Designing an antibody Fv against a bacterial FAS1-like dehydratase domain

The surface this antibody covers is a stretch of threonine-rich strands bordered by loops bearing several lysines. It belongs to a bacterial FAS1-like dehydratase domain-containing protein. All structures and binding effects here are computed rather than measured, each verdict reflecting how a predicted interface is judged.

Target sequence: MAKKLLVYDELEVGRKFKPATYTLTKETIGKYAEAVEDRNPLYLDEAQAKNSAFKGLISHPTTAAIYSLASIMTEGEMPPGGIHAKQFFEFHTPARPGDALTTTATVVDKYIKREKKYVVFETTTVNQKGEKIVTGKMTAIIPQ

Starting heavy and light chains: VH: QVQLQQSGAELVKPGASVKLSCKASGYTFTDYFMNWVRQRPEQGLEWIGWILVEYSYPQYNEKFKGKATLTTDTSSSTAYMQLSRLTSEDSAVYFCARKYYNKGLDYWGQGTLVTVSA VL: DIVMTQSPATLSVTPGDRVSLSCRASQSIIGDLHWYQQKSHESPRLLIKYASTLQSGIPSRFSGSGSGSDFTLSINSVEPEDVGVYYCQNIYGITPTFGAGTKLELK

Modelled complex:
């Protein structure tokens, strides 16, 4: 069965989405690094990463694209014609293999421009210790 | 001034439940996690769990899943912990302590003594 | 769970002494460790964050060092008000675990 679709009129400013947790694995970190063609040893080589300032493997920062929308996606998918128009990230603490990453989301703005319906979401991702990993601002066009 | 005011001592029988409260003042309650910590006599400190206050979203130490339930009431700036199916092993002082993301537990409540006695 | 071992269990000191309290983790926790002080009949107080960062409002006689699995809390010149129990807390693992504490007392 297809998930429920996001509906512009239901996305009022201040609406909070159910938090969602994503488990980050060494495999996922490696696959993402390969996909973006960034073979930095910090993402791939445990021995070299242990000798770094981070003292172990870390995730490529833009892996956040995988888990930063998890909270919103628990409540619906982009409808046909929907567009992920803009994405801003602010990175705080690196995510690591084994982290349980909990993302929260809130609608912070909505507007109509040239007959397109825009919704702005603010997201925050924390690890299992409550440390901030990444914050984001995502702008979507949601027809209907 | 930041203050966490906890509810008074509890004397309860085995098998009962108790709900402890932690009222916050002097800061924006919804901007922080609330943590709960148990201190049994001569056994030191045990982390029970935290709740992300803004979303009423808890995480628990596995040892306390099914024992503790964490909730909040944002209108009264109060965090709660319900302890169920109490045994003598649950007799302890229970603290609430706030946490801002990548910081430590910087302000603590005064503690609530729970005594489980037949 | 990561086990935190503190030593000594009790340390008897004279005001003005330089003291060191040890905390050892059962595996590397990098620098993911906090220190707390608990005075008699009080709640714990945060002293040191991330092994070495002094919490605001804590006297400069307190300092922390170490990384990996071996950590030290130092008091440069002990004062009578420093009496209490000192706990280290691992914040690397899924369950933040505390050590059993070191009791600091006056001779």
């Amino acid at each position: 069965m297809a998930k429920k679709l996001l509906v512009y009129d239901e996305l009022e400013v201040g609406r909070k989405f159910k938090p969602a947790t994503y488990t980050l694995t060494k495999e996922t970190i490696g696959k993402y690094a390969e996909a973006v063609e960034d073979r930095n040893p910090l993402y791939l080589d445990e021995a070299q990463a242990k000798n770094s300032a981070f003292k172990g493997l870390i995730s490529h920062p833009t892996t956040a694209a995988i888990y930063s929308l998890a909270s919103i996606m628990t409540e619906g998918e982009m409808p046909p014609g929907g567009i992920h128009a803009k994405q801003f990230f602010e990175f705080h603490t690196p995510a690591r293999p084994g982290d349980a990453l909990t993302t929260t989301a809130t609608v912070v703005d909505k507007y109509i421009k040239r007959e397109k319906k825009y919704v702005v979401f603010e997201t925050t991702t924390v690890n299992q210790k409550g440390e901030k990993i990444v914050t984001g601002k995502m702008t979507a066009i949601i027809p209907q | 001034q930041v203050q966490l005011q906890q509810s008074g001592a509890e004397l309860v029988k085995p098998g009962a439940s108790v709900k402890l409260s932690c009222k916050a003042s002097g800061y924006t309650f919804t901007d922080y996690f609330m943590n709960w910590v148990r201190q049994r006599p001569e056994q030191g400190l045990e982390w029970i769990g935290w709740i992300l206050v803004e979303y009423s979203y808890p995480q628990y130490n596995e040892k306390f899943k099914g024992k503790a339930t964490l909730t909040t009431d944002t209108s009264s700036s109060t965090a709660y912990m319900q302890l169920s199916r109490l045994t003598s092993e649950d007799s302890a002082v229970y603290f609430c302590a706030r946490k801002y993301y990548n910081k430590g537990l910087d302000y603590w409540g005064q503690g609530t003594l729970v005594t489980v006695s037949a | 769970d990561i086990v935190m071992t503190q030593s000594p269990a009790t340390l008897s000191v004279t005001p003005g002494d330089r003291v060191s309290l040890s905390c050892r983790a059962s595996q590397s926790i990098i620098g993911d460790l906090h220190w707390y002080q608990q005075k008699s009949h009080e709640s714990p107080r945060l002293l040191i964050k991330y092994a070495s960062t002094l919490q605001s409002g804590i006297p400069s006689r307190f300092s922390g060092s170490g990384s990996g699995s071996d950590f030290t809390l130092s008091i440069n010149s002990v004062e009578p008000e420093d009496v209490g129990v000192y706990y280290c807390q691992n914040i690397y693992g899924i369950t933040p675990t505390f050590g059993a504490g070191t009791k600091l007392e006056l001779k």

Numbering runs sequentially along each chain, without an antibody scheme. Binder residues are marked heavy or light, and all others belong to the target. In the starting model, heavy Tyr55 and Tyr57 lie over target Pro19, Thr102 and Thr104, while heavy Glu54 forms a salt bridge with target Lys16. Both chains hold the target loop running from Gln128 to Lys132.

1. Problem: What verdict would you give heavy Y55W with heavy Q59Y for predicted binding? Solution: Favourable; predicted binding goes up from the start. Heavy Trp55 rests against target Lys16, Pro19 and Thr104 as the tyrosine does, but gives up a hydrogen bond to Thr106. Heavy Gln59 only grazes the target, whereas tyrosine there lies against Ala100 and Gln128. Added aromatic surface plausibly outweighs the lost bond, though neither change is tested alone. Both carry forward.

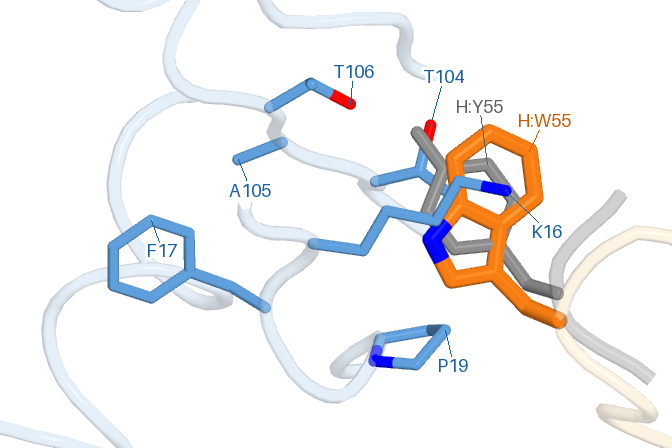
Heavy Y55W near target Lys16, Pro19, Thr104 and Thr106, with the old side chain gray, the new one orange and target residues blue. Each close-up shows one of several predicted models, with close polar atoms joined by dashes; a bond that most other predictions lack is treated as absent in the text.

2. Problem: What do heavy Y57F and heavy Y101H do to the binder's predicted affinity? Solution: They lower it sharply. In the best design so far, heavy Tyr57 contacts target Pro19 and Thr102 and hydrogen-bonds to Thr21, while heavy Tyr101 leans on Val126 and Lys132. Phenylalanine lacks the bonding hydroxyl, and histidine is smaller and more polar than tyrosine. Either could matter, but this design has no reliable modelled placement to inspect. Neither change is kept.

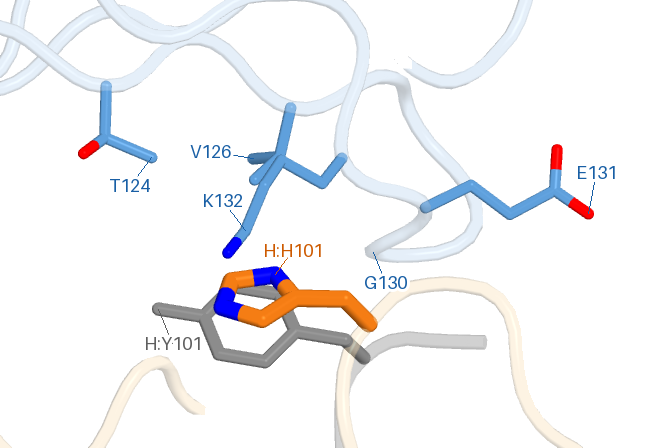
Heavy Y101H beside target Val126, Glu131 and Lys132.

3. Problem: Do heavy Y59Q and light I30R strengthen or weaken the modelled complex? Solution: They weaken it greatly in the prediction, and both are dropped. The heavy change removes the ring lying on target Ala100 and Gln128. The light change replaces a hydrophobic neighbour of target Lys55 with a positive charge. Lost packing and charge repulsion are both possible causes, but the binding geometry is too uncertain to separate them.

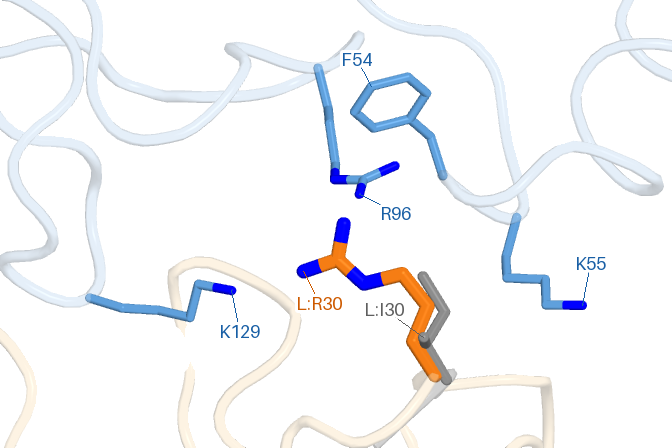
Light I30R, laid onto the earlier design's pose, near target Phe54, Lys55, Arg96 and Lys129.

4. Problem: How would you describe the change in predicted affinity from heavy Y59N with light G93N? Solution: Predicted affinity falls steeply, so the pair is set aside. Heavy Tyr59 again gives way to an amide, probably too short to cover target Ala100 and Gln128. Light Gly93 just brushes target Lys129, and adding a side chain could crowd that spot or strain the antibody loop. With no trustworthy structure for this design, both explanations remain guesses.

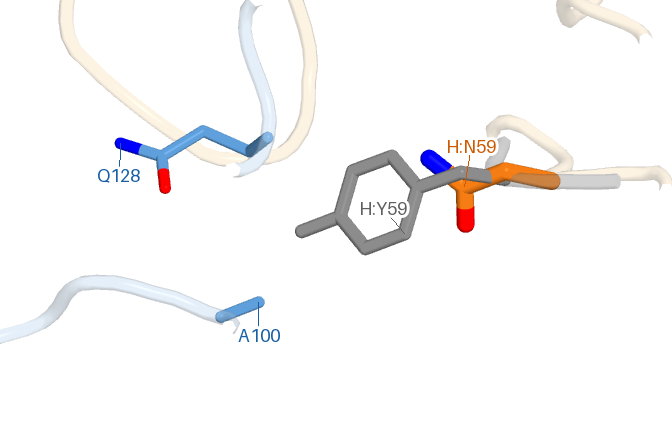
Heavy Y59N beside target Ala100 and Gln128.

5. Problem: Does the design with light I30G and light I94Y enhance predicted binding? Solution: Yes, it enhances binding in the model. Glycine at light 30 surrenders most of isoleucine's contact with target Lys55. Light 94, however, trades its contact with target Gln128 for packing against Gly98 and a hydrogen bond to the Pro97 backbone. Tyrosine's length and polar tip may suit this exposed backbone, though the glycine could also contribute. Both changes join the best design so far.

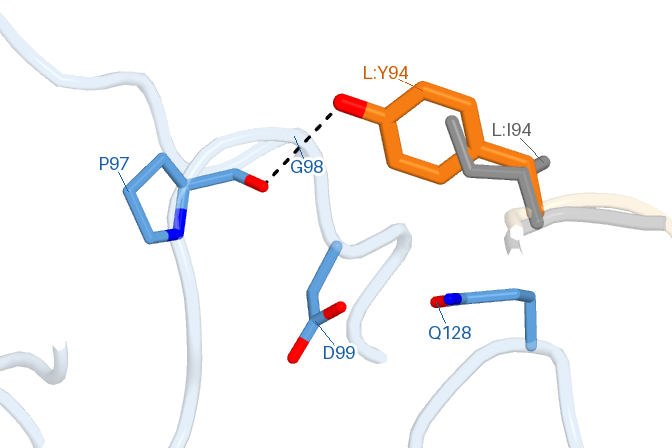
Light I94Y near target Pro97, Gly98 and Gln128.

6. Problem: What is your verdict on light G30R with light Y94N for predicted binding? Solution: Neutral; computed binding is about flat. Unlike glycine, light Arg30 lies along target Lys55 and hydrogen-bonds to the Phe54 backbone, but it also approaches the like charges of Arg96 and Lys129. Light Asn94 leaves target Pro97 and Gly98 to touch and hydrogen-bond with Gln128, and heavy Tyr59 loses contact with Ala100. Gains and losses seem to cancel, and the best design so far stands.

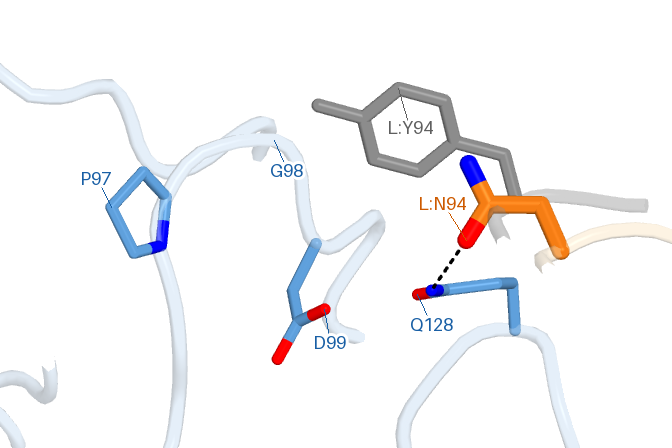
Light Y94N near target Pro97, Gly98 and Gln128.

7. Problem: What do heavy W55Y and light Y94F do to expected affinity? Solution: They lower it, and neither is retained. Tyrosine at heavy 55 meets the same target residues as tryptophan, Lys16, Pro19 and Thr104, with a smaller ring. Light Phe94 touches target Gly98 and Gln128 but loses the hydrogen bond to the Pro97 backbone. Reduced coverage, the missing hydroxyl or both could explain the decline.

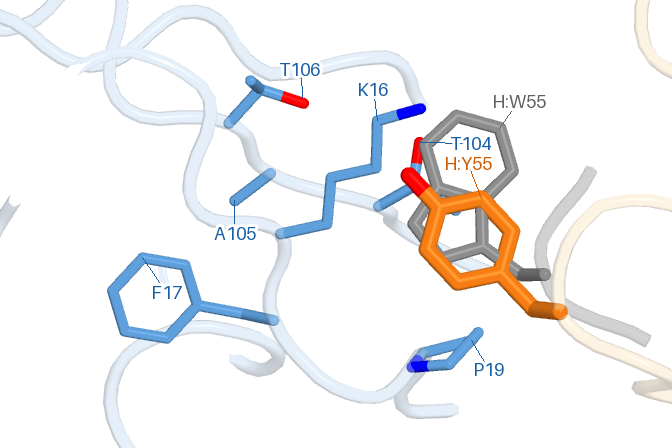
Heavy W55Y against target Lys16, Pro19 and Thr104.

8. Problem: Do heavy F33Y and heavy L52N strengthen or weaken the predicted complex? Solution: They weaken it severely in the model and are discarded. Heavy Phe33 sits against target Val126 and Gly130, while heavy Leu52 skims Thr102 and Thr104. Both changes put polar groups in place of nonpolar surface, which can be costly if they are buried without partners. That is only an inference, since the antibody cannot be placed with confidence.

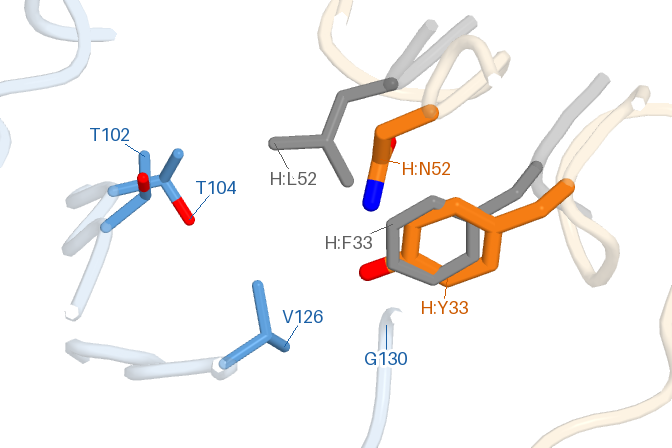
Heavy F33Y and heavy L52N near target Thr102, Thr104, Val126 and Gly130.

9. Problem: How does predicted affinity respond to heavy M34I with heavy Y59W? Solution: Predicted affinity rises, and both changes are adopted. Heavy Trp59 keeps tyrosine's contacts with target Ala100 and Gln128 and extends to Thr21. Heavy 34 has no consistent target contact before or after, so any effect there is probably indirect. Elsewhere, heavy Trp50 gains contact with target Gly130, and heavy Asn102 hydrogen-bonds to Thr93 and the Lys132 backbone, as in the starting model. Heavy Lys99 and light Tyr94 lose their bonds to the backbones of target Lys129 and Pro97, respectively. The larger ring may help the whole interface settle differently.

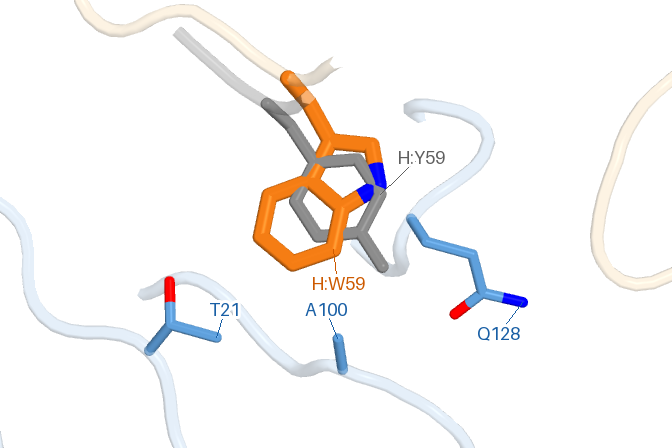
Heavy Y59W beside target Thr21, Ala100 and Gln128.

10. Problem: Does combining light I29M and light Y94K enhance modelled binding? Solution: No, it reduces predicted binding, and the pair is left behind. Methionine at light 29 loses isoleucine's faint contact with target Lys55. Light Tyr94 now rests on target Gln128, and lysine keeps that contact while adding Gly98. Heavy Lys99 regains its bond to the target Lys129 backbone, but light Pro96 stops packing against that residue. This loss, or the exchange of a ring for a flexible charged chain, may be responsible.

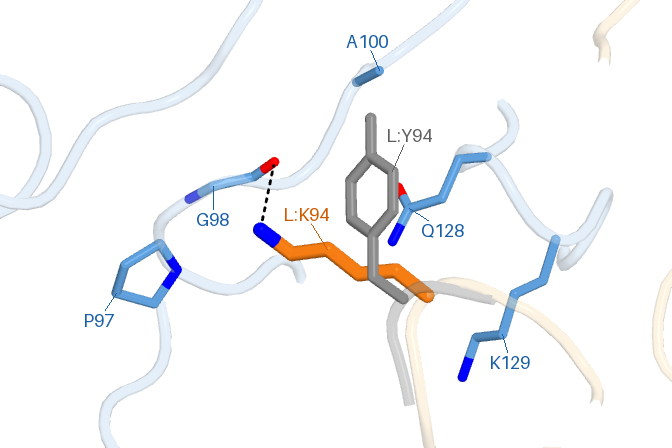
Light Y94K near target Gly98, Gln128 and Lys129.

11. Problem: What verdict do light I91V and light Y94P earn for predicted binding? Solution: Unfavourable; predicted binding goes down. Light 91 still bonds through its backbone to target Lys129, and light 94 still touches Gln128, so the direct contacts explain little. Nearby, light Tyr92 loses its bond to the target Lys55 backbone and light Pro96 loses contact with Lys129, although heavy Lys99 recovers its bond to the Lys129 backbone. A rigid proline or a smaller valine may reshape the light loop. Neither carries forward.

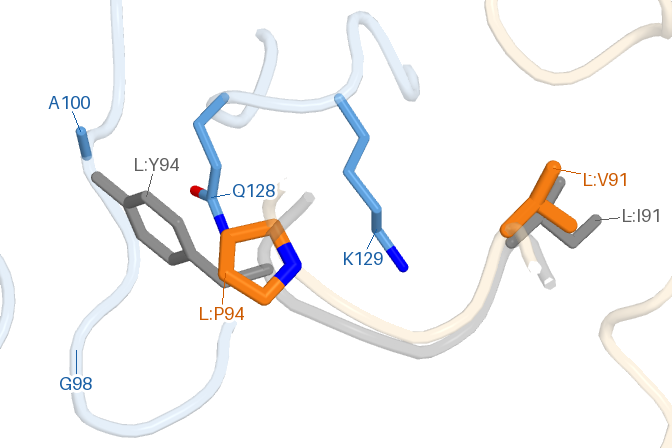
Light Y94P and light I91V near target Gly98, Gln128 and Lys129.

12. Problem: What do heavy W55Y and heavy Y101F do to computed affinity? Solution: They lower it substantially and are not kept. Heavy Tyr55 retains tryptophan's target partners, Lys16, Pro19 and Thr104. Heavy Phe101 keeps target Val126 and Lys132 and adds Thr124, while heavy Lys99 regains its bond to the Lys129 backbone. These contacts do not explain so large a fall. W55Y also appears in design 7, which suggests ring size matters, but the hydroxyl at heavy 101 may matter too.

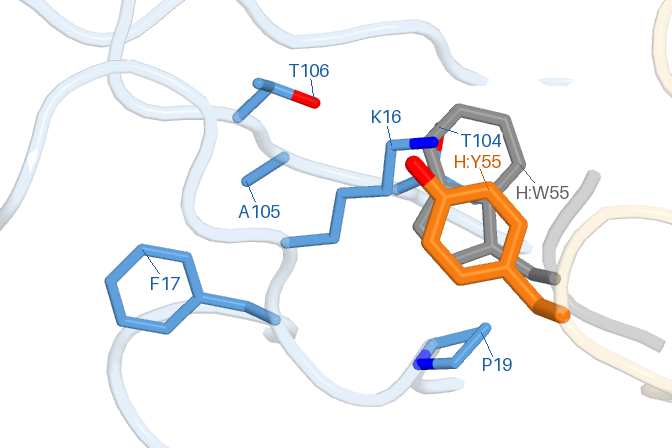
Heavy W55Y near target Lys16, Pro19, Thr104 and Thr106.

13. Problem: Do heavy Y57W and light Y94R strengthen or weaken the computed complex? Solution: They weaken it in the prediction, leaving the best design so far in place. Heavy Trp57 stays on target Pro19 and Thr102 and reaches Lys18, but loses tyrosine's bond to Thr21. Light Arg94 exchanges contact with target Gln128 for packing on Gly98 and a bond to its backbone. Perhaps tryptophan fits less neatly here, or positive charge is unwelcome on this lysine-rich face.

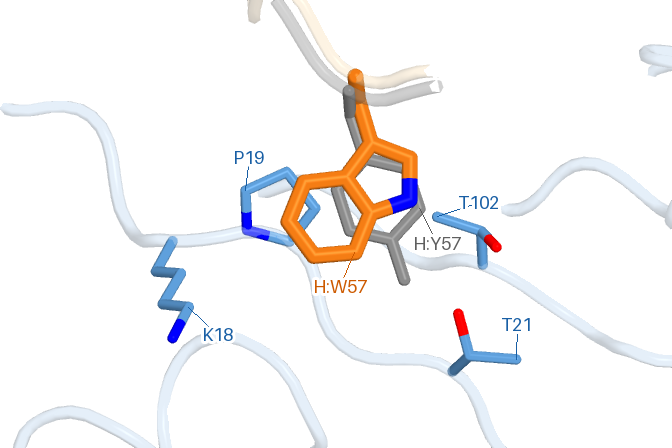
Heavy Y57W beside target Lys18, Pro19, Thr21 and Thr102.

14. Problem: How would you describe predicted affinity after heavy Y57F and heavy G104A? Solution: Predicted affinity rises, and both changes are kept. Heavy Phe57 remains against target Pro19 and Thr102 without the bond to Thr21. Heavy 104 makes no lasting target contact as either residue, and heavy Phe33 loses contact with Val126, so the contacts do not account for the gain. Alanine might steady its loop, or phenylalanine might be easier to bury. Because Y57F is tolerated here, suspicion in design 2 shifts toward heavy Y101H, although the surrounding sequence differs.

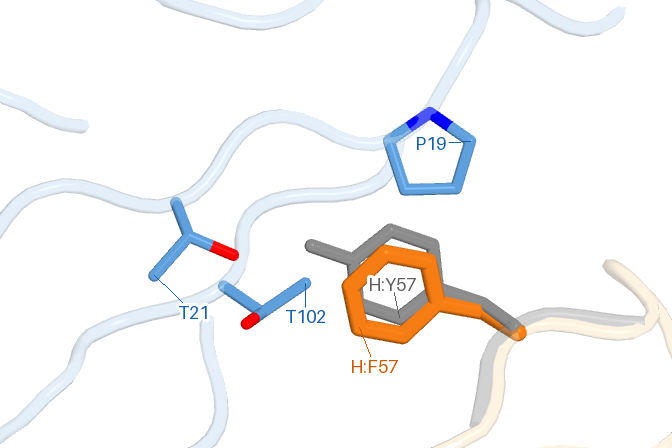
Heavy Y57F beside target Pro19, Thr21 and Thr102.

15. Problem: Does the design with heavy W50S and light Y92Q enhance expected binding? Solution: No, it greatly reduces predicted binding, and neither change stays. Heavy Trp50 spans target Gln128, Lys129 and Gly130 and bonds to the Gln128 backbone. Light Tyr92 lies against target Lys55 and Arg96, bonds to the Lys55 backbone and uses its own backbone to bond with Lys129. Smaller polar residues probably cannot replace these rings, but no dependable arrangement emerges to show which loss matters more.

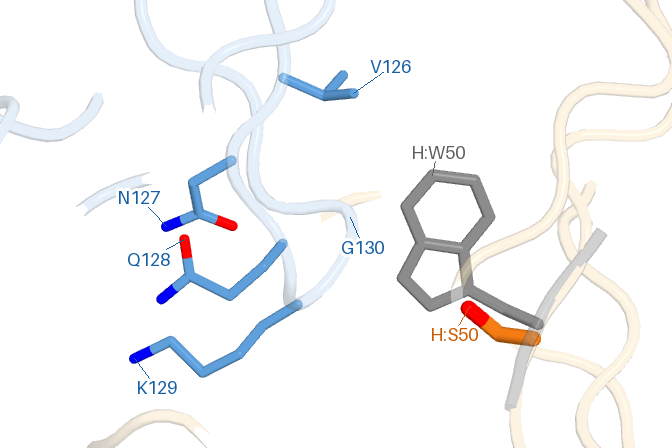
Heavy W50S, laid onto the earlier design's pose, near target Gln128, Lys129 and Gly130.

Design 14 is the best overall, with a confidently modelled interface and far better predicted binding than the start. It carries heavy M34I, Y55W, Y57F, Q59W and G104A, together with light I30G and I94Y.

Final sequences: VH: QVQLQQSGAELVKPGASVKLSCKASGYTFTDYFINWVRQRPEQGLEWIGWILVEWSFPWYNEKFKGKATLTTDTSSSTAYMQLSRLTSEDSAVYFCARKYYNKALDYWGQGTLVTVSA VL: DIVMTQSPATLSVTPGDRVSLSCRASQSIGGDLHWYQQKSHESPRLLIKYASTLQSGIPSRFSGSGSGSDFTLSINSVEPEDVGVYYCQNIYGYTPTFGAGTKLELK

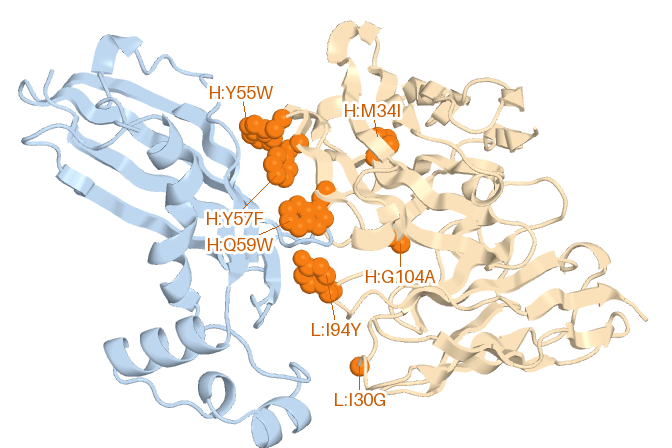
The whole final complex, with the target pale blue, the binder pale orange and side chains that differ from the start as orange spheres.

Against this target, the predictions favour broad aromatic side chains over the strands and their edges: heavy Trp55 on target Lys16, Pro19 and Thr104, heavy Phe57 on Pro19 and Thr102, and heavy Trp59 on Thr21, Ala100 and Gln128. Heavy Glu54 supplies a negative partner for target Lys16. Around the target loop from Gln128 to Lys132, they favour keeping the rings of heavy Phe33, Trp50 and Tyr101 and light Tyr92 and Tyr94. Heavy Asn102 adds hydrogen bonds, while the backbone of light 91 to 93 and the ring of light Pro96 hold target Lys129.

The changes all come in pairs, so lessons about single positions remain inferences. With that caution, the predictions argue against small polar residues at heavy 50 and 59, a smaller ring at heavy 55, added polarity at heavy 33 and 52, replacement of heavy Tyr101 or light Tyr92, and proline or positive charge at light 94. They favour well-fitted rings and an undisturbed light loop around target Lys129, even at the cost of an occasional hydrogen bond.